# Designing a minibinder against an SRPBCC domain-containing protein

The target is an SRPBCC domain-containing protein from the Bacteroidota/Chlorobiota group.

Target sequence: MADINHRITIKASAKKIYELIATKEGIQKWLTKEDGWKIKGKENLGDTLLFYFGENHHEMRVSKLETNKEVKWDCTVGHPEWIGTSVTFIIESKGDENILHFAHKGWTKQTNFFKQCNQVWEGSLIDIKNVVEAK

Its site spans helices, strands and loops. Aromatic and aliphatic residues, including Trp37, Phe53, Trp82, Phe113 and Val120, lie alongside polar ones such as Asn56 and Gln116 and the acids Glu34, Glu55 and Asp127.

Starting binder sequence: DEAEEVIDEIMDISKDFYDSDKAEKFTSEKSISDFFKKLKSKLKEIAKKTSGDSSLSERIRELQYALAFLYLFALKNFRRRRR

Predicted complex (target, then binder):
């Protein structure tokens, strides 16, 4: 078992950070606007978000929502190495800043794809910081 | 055969890309998009040719995910270097 872990300090409210990770519109701002990269489905607890990459997609069930604190997705359909893993975003207050803790847990092996995802997730946290701090 | 050659090429690109050499060659977002669009088209073409081979089709689908994430990494890395 292996986990991807990242954290980043963001100079913005927990509410603004939460909106970027808990809503389809918010996620789209830091993911990509490229053609064929779409987010569909619903973002309520127990619902499924569908992250399209052209003809392929990941289905992520929203398994935890704690307003301004935590979002969790469980992968149910997608790349074989993603199925059964979970993604978490946890917002921790630290004075007038917030720390965004990211994890992608439950990988069975540290493959080349694992390493690719590790770096993409790191860049995604930086993008989240840049988007929310530019508001 | 041809499918295996394309698969090997993409695996080699994927392995090397996170060593930063290939990501640093791109001079614009369009050049990144064009490069990855060509690879995506190659995989799509091979996927059609191999649709009757379930093992190979599965490998190709996994590579399509990997290629998409590699593209995303290249794009994010390029944008950060320009800052």
């Amino acid at each position: 078992m292996a986990d991807i872990n990242h954290r980043i300090t963001i100079k913005a409210s927990a509410k603004k950070i939460y909106e970027l990770i808990a809503t389809k519109e918010g996620i789209q701002k830091w993911l990509t606007k490229e053609d064929g990269w779409k987010i569909k489905g619903k973002e309520n607890l127990g619902d499924t978000l569908l992250f399209y990459f052209g003809e392929n997609h990941h289905e992520m069930r929203v398994s935890k929502l704690e307003t301004n604190k935590e979002v969790k997705w469980d992968c149910t359909v997608g790349h074989p190495e993603w199925i059964g893993t979970s993604v978490t975003f946890i917002i921790e207050s630290k004075g007038d800043e917030n720390i965004l803790h990211f994890a992608h847990k439950g990988w069975t092996k540290q493959t080349n794809f694992f390493k690719q995802c590790n770096q993409v997730w790191e860049g995604s946290l930086i993008d989240i910081k840049n988007v929310v701090e530019a508001k | 055969d041809e499918a295996e050659e394309v698969i090997d090429e993409i695996m080699d690109i994927s392995k090397d890309f996170y060593d930063s050499d290939k990501a640093e060659k791109f001079t614009s977002e369009k050049s990144i998009s064009d490069f990855f669009k060509k690879l995506k088209s190659k995989l799509k073409e091979i996927a059609k040719k191999t649709s009757g081979d379930s093992s190979l089709s599965e490998r190709i689908r996994e590579l399509q995910y990997a290629l998409a994430f590699l593209y995303l990494f290249a794009l994010k890395n390029f944008r950060r270097r320009r800052r």

This 83-residue minibinder meets the site mainly through helix 4, with further contacts from helices 1 and 3. Nothing here has been measured: all structures and effects on binding come from computation. Each trial makes one or two swaps in the reference, the best design so far, and is compared with it.

## Trial 1: E62H and F69H

The predicted effect of E62H with F69H, both in helix 4, is negative, so the starting design remains the reference. Binder Phe69 lies against target Phe53, His58, Trp82, Phe113, Cys117 and Val120, whereas the smaller, more polar histidine reaches only Phe53 and Phe113. Binder His62 keeps target Pro80 but loses His79. Either loss could matter, and the pairing leaves their shares unknown.

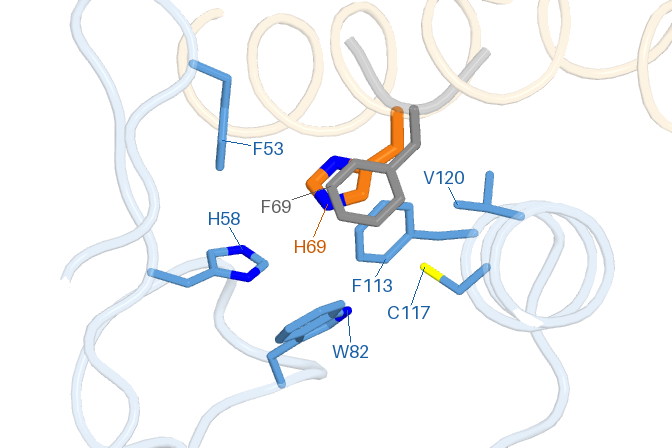
F69H near target Phe53, Trp82 and Phe113, with the old side chain gray, the new one orange and target residues blue. Throughout, dashed lines are the polar contacts of just the one model drawn; some don't hold up in repeat predictions, and the text doesn't count them.

## Trial 2: Y65T and R80L

Y65T with R80L is computed to be unfavorable and is dropped. The variant has no reliable pose, so its contacts are unknown. In the reference, binder Tyr65 nestles among target Phe53, His58, His79 and Phe113 and hydrogen-bonds to the His57 backbone, while binder Arg80 touches target Ile126. Threonine is probably too short to replace the tyrosine, although R80L may also contribute.

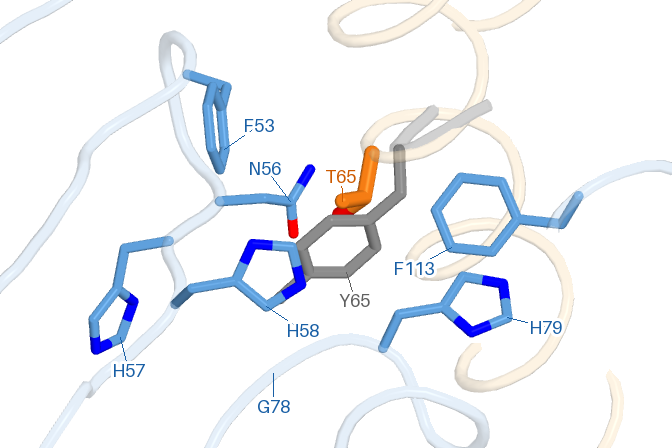
Y65T near target Phe53, His57, His79 and Phe113, with the variant laid onto the earlier design's pose.

## Trial 3: F73Y

F73Y has a neutral predicted effect, and the reference stands. Both rings rest against target Gln119 from helix 4. The added hydroxyl finds no hydrogen-bond partner on the target, which may be why little changes.

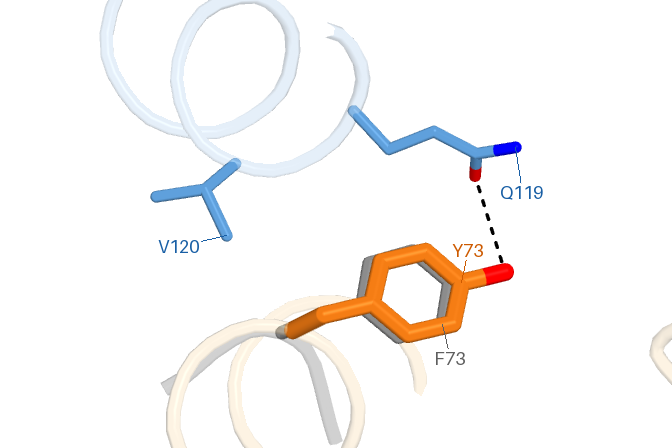
F73Y beside target Gln119 and Val120.

## Trial 4: L72Y and K76R

Together, L72Y and K76R are computed to make little difference, and neither is kept. Binder Tyr72 covers target Thr32, Trp37 and Val120, as leucine does. Binder Arg76 preserves lysine's salt bridge to target Asp127, trading a hydrogen bond to the Trp30 backbone for bonds to Ser124 and the Val120 backbone. Both larger side chains seem to fit, though opposing effects could cancel.

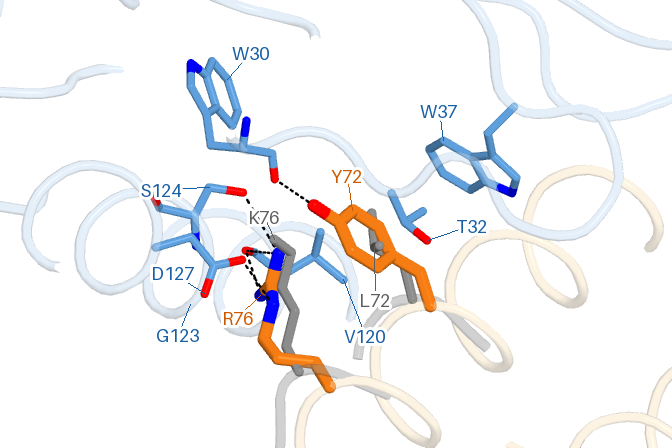
K76R and L72Y near target Trp37, Val120, Ser124 and Asp127.

## Trial 5: R80Y

The predicted effect of R80Y, late in helix 4, is negligible, so arginine stays. Tyrosine keeps the contact with target Ile126, adds Gly123 and hydrogen-bonds to Asp127. Meanwhile, binder Lys76 loses its hold on target Trp30 and Ser124, so gains and losses may balance.

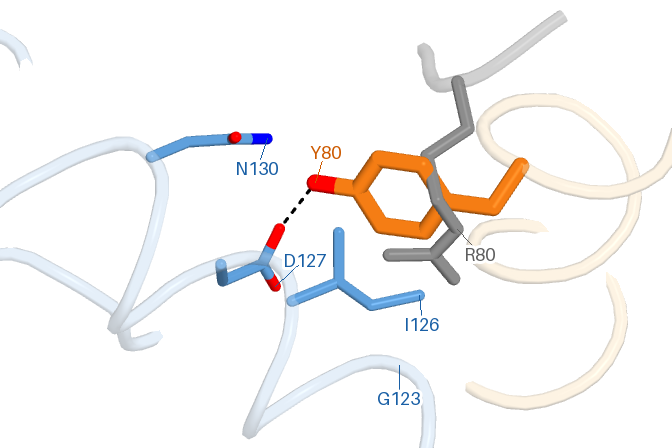
R80Y beside target Gly123, Ile126 and Asp127.

## Trial 6: Y18L and L75K

Combining Y18L with L75K has a positive predicted effect, and both enter the reference. In helix 1, binder Leu18 retains tyrosine's contact with target Gln116 and exchanges Gln119 for Asn112 and Lys115. In helix 4, binder Leu75 only grazes target Thr32 and Glu34, but lysine forms a salt bridge with Glu34. Placing a positive charge beside an acid is a plausible gain, though neither swap is tested alone.

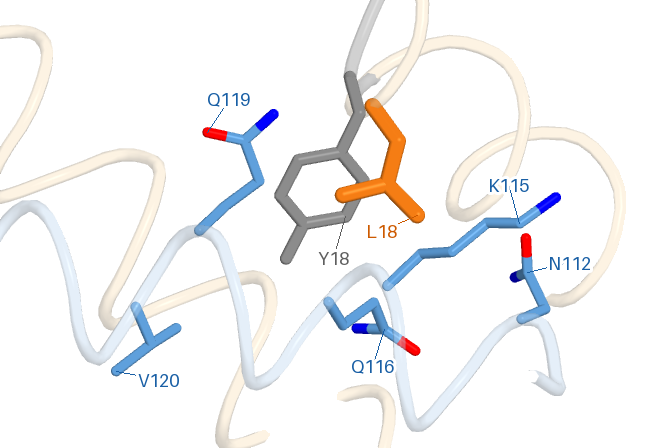
Y18L near target Asn112, Lys115, Gln116 and Gln119.

## Trial 7: K76Q

K76Q is computed to be favorable and is carried forward. Binder Lys76 bonds to the backbone of target Trp30 and Leu31 and pairs with Asp127. Glutamine gives these up, stays against Gly123 and hydrogen-bonds to Ser124 and the Val120 backbone. Arginine made those same bonds in trial 4 without a net gain, so they are unlikely to be the whole explanation. A shorter, uncharged side chain may be easier to accommodate here.

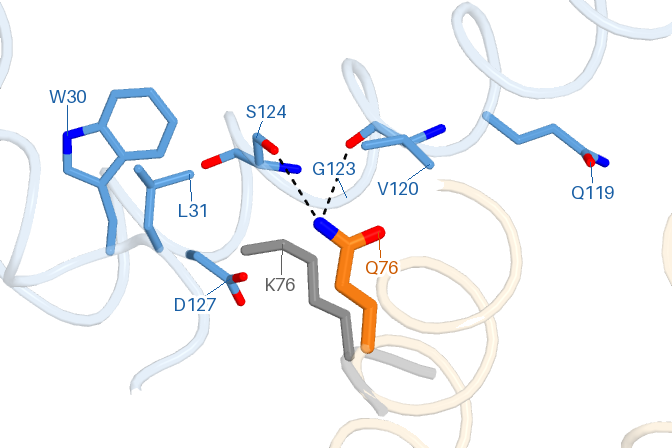
K76Q near target Trp30, Val120, Ser124 and Asp127.

## Trial 8: A66I and A68D

For A66I with A68D, the predicted effect is negative, and both helix 4 alanines stay. Binder Ile66 still touches target Phe113 but lacks alanine's backbone hydrogen bond to Gln116. Binder Asp68 keeps target Phe53 and loses Trp37. A carboxylate is costly to strip of water beside an aromatic ring, and the branched isoleucine may crowd its neighbors, so either could be responsible.

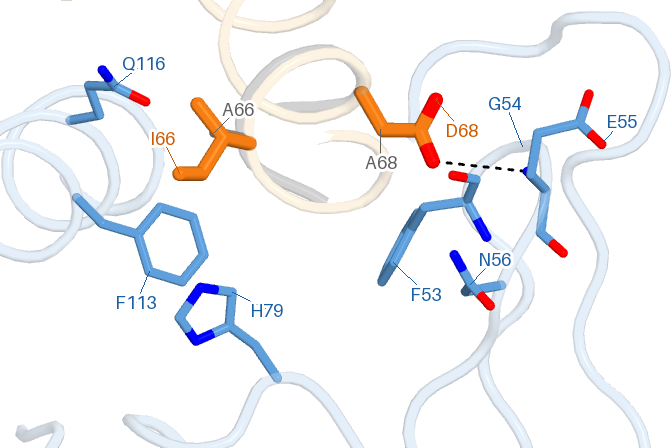
A68D and A66I near target Phe53, Phe113 and Gln116.

## Trial 9: K44R and Q64F

K44R with Q64F is computed to be roughly neutral, leaving the reference unchanged. In helix 3, arginine maintains lysine's salt bridge to target Glu55. Binder Phe64 cannot make glutamine's hydrogen bond to target Asn56 and only brushes that residue, which suggests the bond is dispensable.

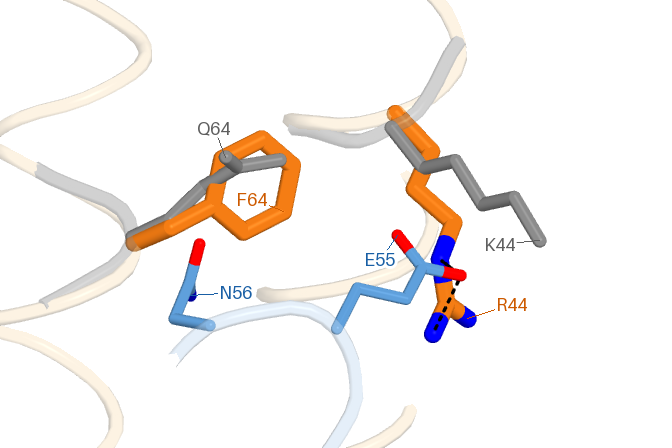
Q64F and K44R beside target Asn56 and Glu55.

## Trial 10: K44E and A66D

The pair K44E and A66D is computed to be unfavorable and is set aside. Binder Glu44 replaces the salt bridge to target Glu55 with two negative charges close together. Binder Asp66 gains a hydrogen bond to target His79 and stays on Phe113, but loses the backbone bond to Gln116. Repulsion is a likely cost, and an acid against Phe113 may be another.

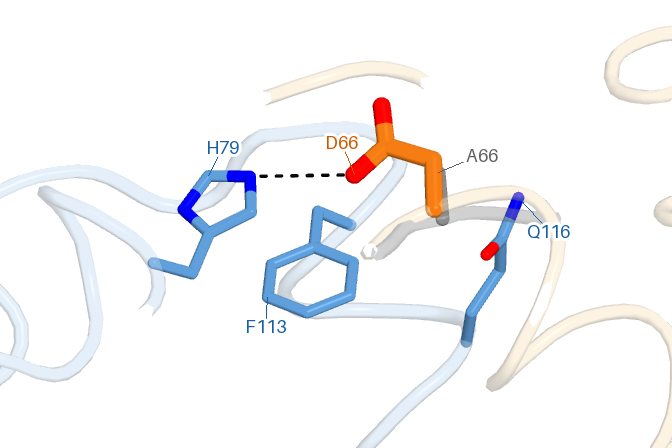
A66D near target His79, Phe113 and Gln116.

## Trial 11: F73W

With F73W, predicted binding hardly changes, and phenylalanine is retained. Tryptophan lies on target Gln119 as before and adds a hydrogen bond to it. Such bonds often gain little when they merely replace bonds to water, which could apply here.

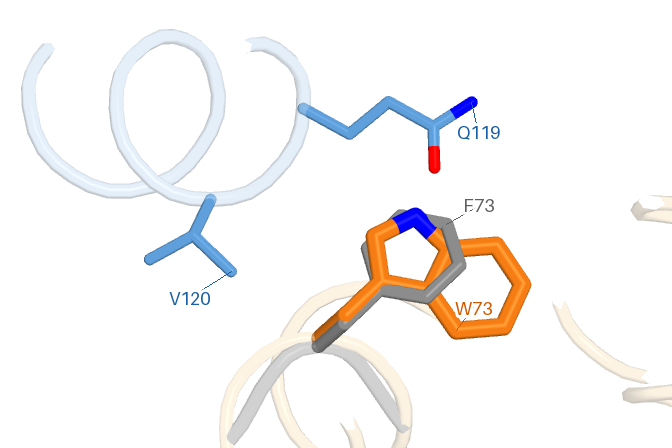
F73W beside target Gln119 and Val120.

## Trial 12: A68L

A68L has a strongly negative predicted effect and is discarded. Alanine fits against target Trp37 and Phe53, while leucine touches only Phe53. The disturbance spreads along helix 4: binder Tyr65 leaves target Phe53, and binder Gln64 and Tyr71 lose their hydrogen bonds to target Asn56 and Glu34. New salt bridges to target Asp35 do not compensate. Leucine is probably too bulky for the helix to seat as before.

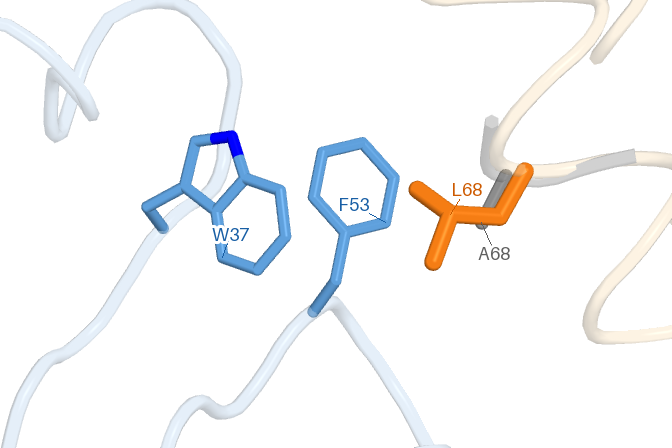
A68L beside target Trp37 and Phe53.

## Trial 13: F69L and Q76Y

Making F69L and Q76Y together is computed to be highly unfavorable, so the reference holds. Binder Leu69 keeps target Phe113, Cys117 and Val120 but no longer reaches Phe53, His58 or Trp82. Binder Tyr76 lies against target Val120, Gly123 and Asp127 without glutamine's hydrogen bonds. Binder Ala66 also loses its bond to target Gln116. The ring at 76 may be too large, but its effect cannot be separated from that of F69L.

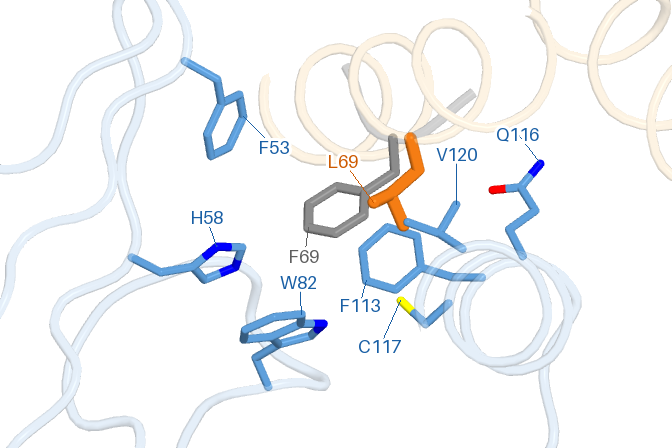
F69L near target Phe53, Trp82, Phe113 and Val120.

## Trial 14: A66S

The predicted effect of A66S is strongly positive, and this variant becomes the reference. Alanine touches target Phe113 and bonds to Gln116 through the backbone. Serine gives up Phe113 and makes a side-chain hydrogen bond to Gln116. Binder Ser14 also gains a backbone bond to Gln116, and binder Leu18 reaches target Gln119. A hydroxyl with little added bulk appears to help both helices settle around Gln116, even though binder Glu29 now sits near the like-charged target Glu34.

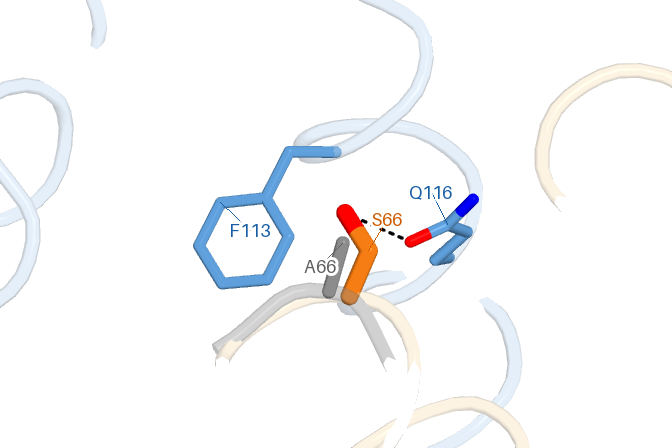
A66S beside target Phe113 and Gln116.

## Trial 15: S66P

S66P is computed to be very unfavorable, so serine stays. Proline touches target Phe113 but makes no hydrogen bond to Gln116, and binder Ser14 loses its backbone bond to that residue too. Proline also lacks the amide hydrogen that a helix relies on. Local distortion could explain why binder Glu62 slips off target His79.

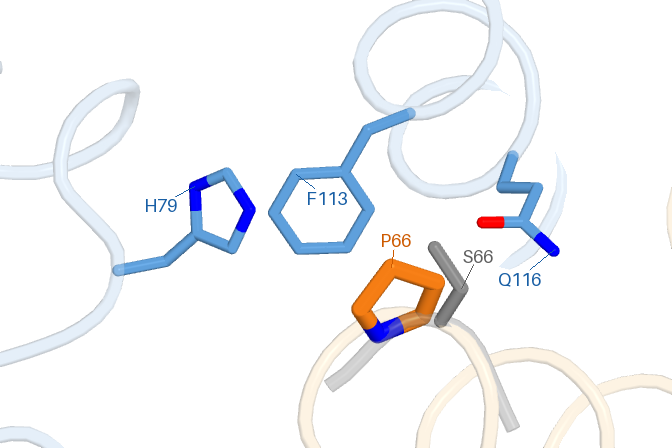
S66P near target His79, Phe113 and Gln116.

## Trial 16: F69N

F69N has an essentially neutral predicted effect and is not adopted. Asparagine abandons target Phe53, His58, Trp82, Phe113 and Cys117, keeps Val120 and hydrogen-bonds to Gln116. That bond may offset some lost packing, but the contacts do not fully explain the tolerance. The result cautions against blaming trials 1 and 13 on the missing phenylalanine alone.

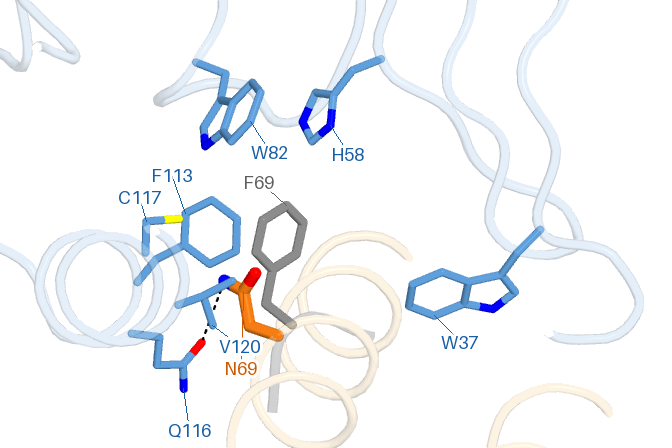
F69N near target Trp82, Phe113, Gln116 and Val120.

## Trial 17: S33K

S33K, in helix 3, is computed to have little effect, and the reference stays as it is. Serine only skims target Asp35, and lysine forms no lasting contact with the target. An opposite charge nearby evidently does not guarantee a salt bridge.

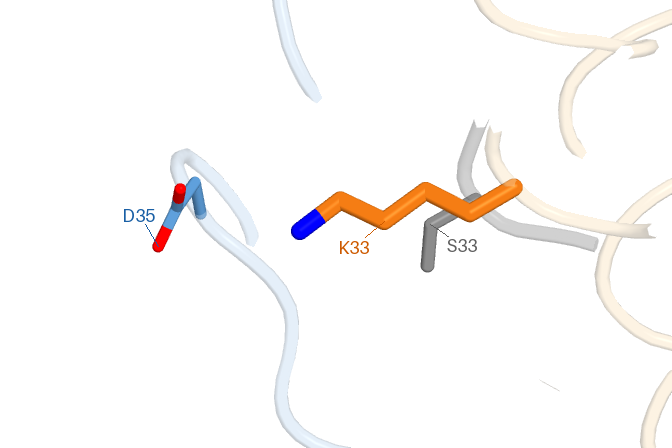
S33K near target Asp35.

## Trial 18: K44R

On its own, K44R has a neutral predicted effect, so lysine remains. Both side chains form a salt bridge with target Glu55. In agreement with trial 9, either positive residue seems to serve.

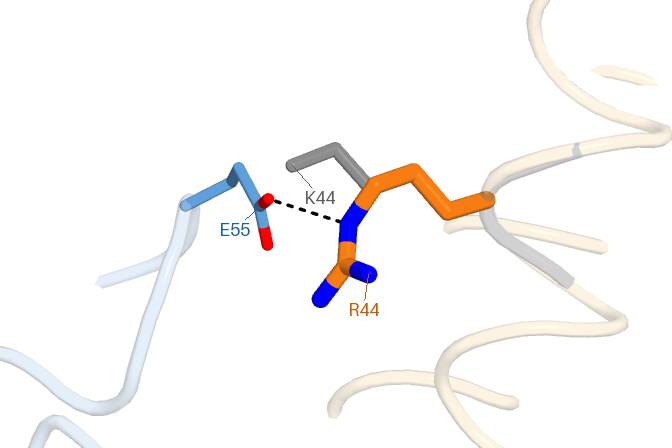
K44R beside target Glu55.

## The final design

The best design is the one from trial 14, carrying Y18L, A66S, L75K and K76Q. It is computed to be far more favorable than the start, and its interface is predicted with confidence.

Final binder sequence: DEAEEVIDEIMDISKDFLDSDKAEKFTSEKSISDFFKKLKSKLKEIAKKTSGDSSLSERIRELQYSLAFLYLFAKQNFRRRRR

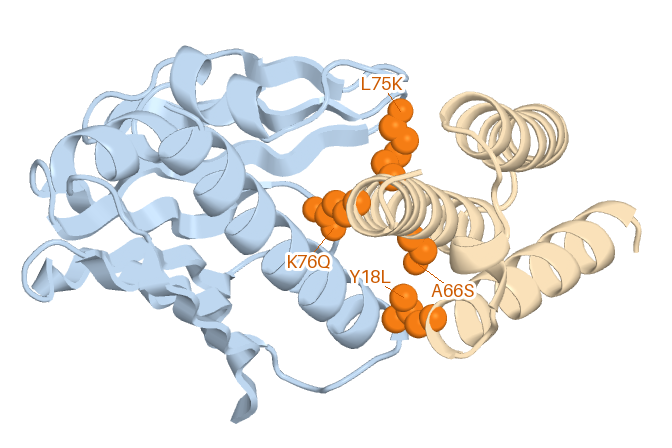
The whole final complex, with the target pale blue, the binder pale orange and side chains that differ from the start as orange spheres.

## What this target wants from a binder

The predictions favor a closely seated helix 4. Binder Tyr65, Phe69 and Leu72 supply much of the packing against the target's aromatic residues and Val120. Tyrosine is worth keeping at 65, although it was only replaced in a pair. Position 69 accepts asparagine as well as phenylalanine, and 72 appears to accept tyrosine.

The clearest predicted gains come from modest, uncharged hydrogen-bonding side chains: serine at binder position 66, facing target Gln116, and glutamine at 76, facing target Val120 and Ser124. Binder position 68 does best as a small alanine against target Phe53.

Around the edges, the models favor positive residues at binder positions 44 and 75, opposite target Glu55 and Glu34, with the support for Lys75 shared with Leu18. Binder positions 33, 64, 73 and 80 tolerate some change without predicted benefit.

The predictions argue most directly against bulk at binder position 68 and proline at 66. Paired swaps also counsel against acids at 44, 66 or 68, isoleucine at 66 and tyrosine at 76.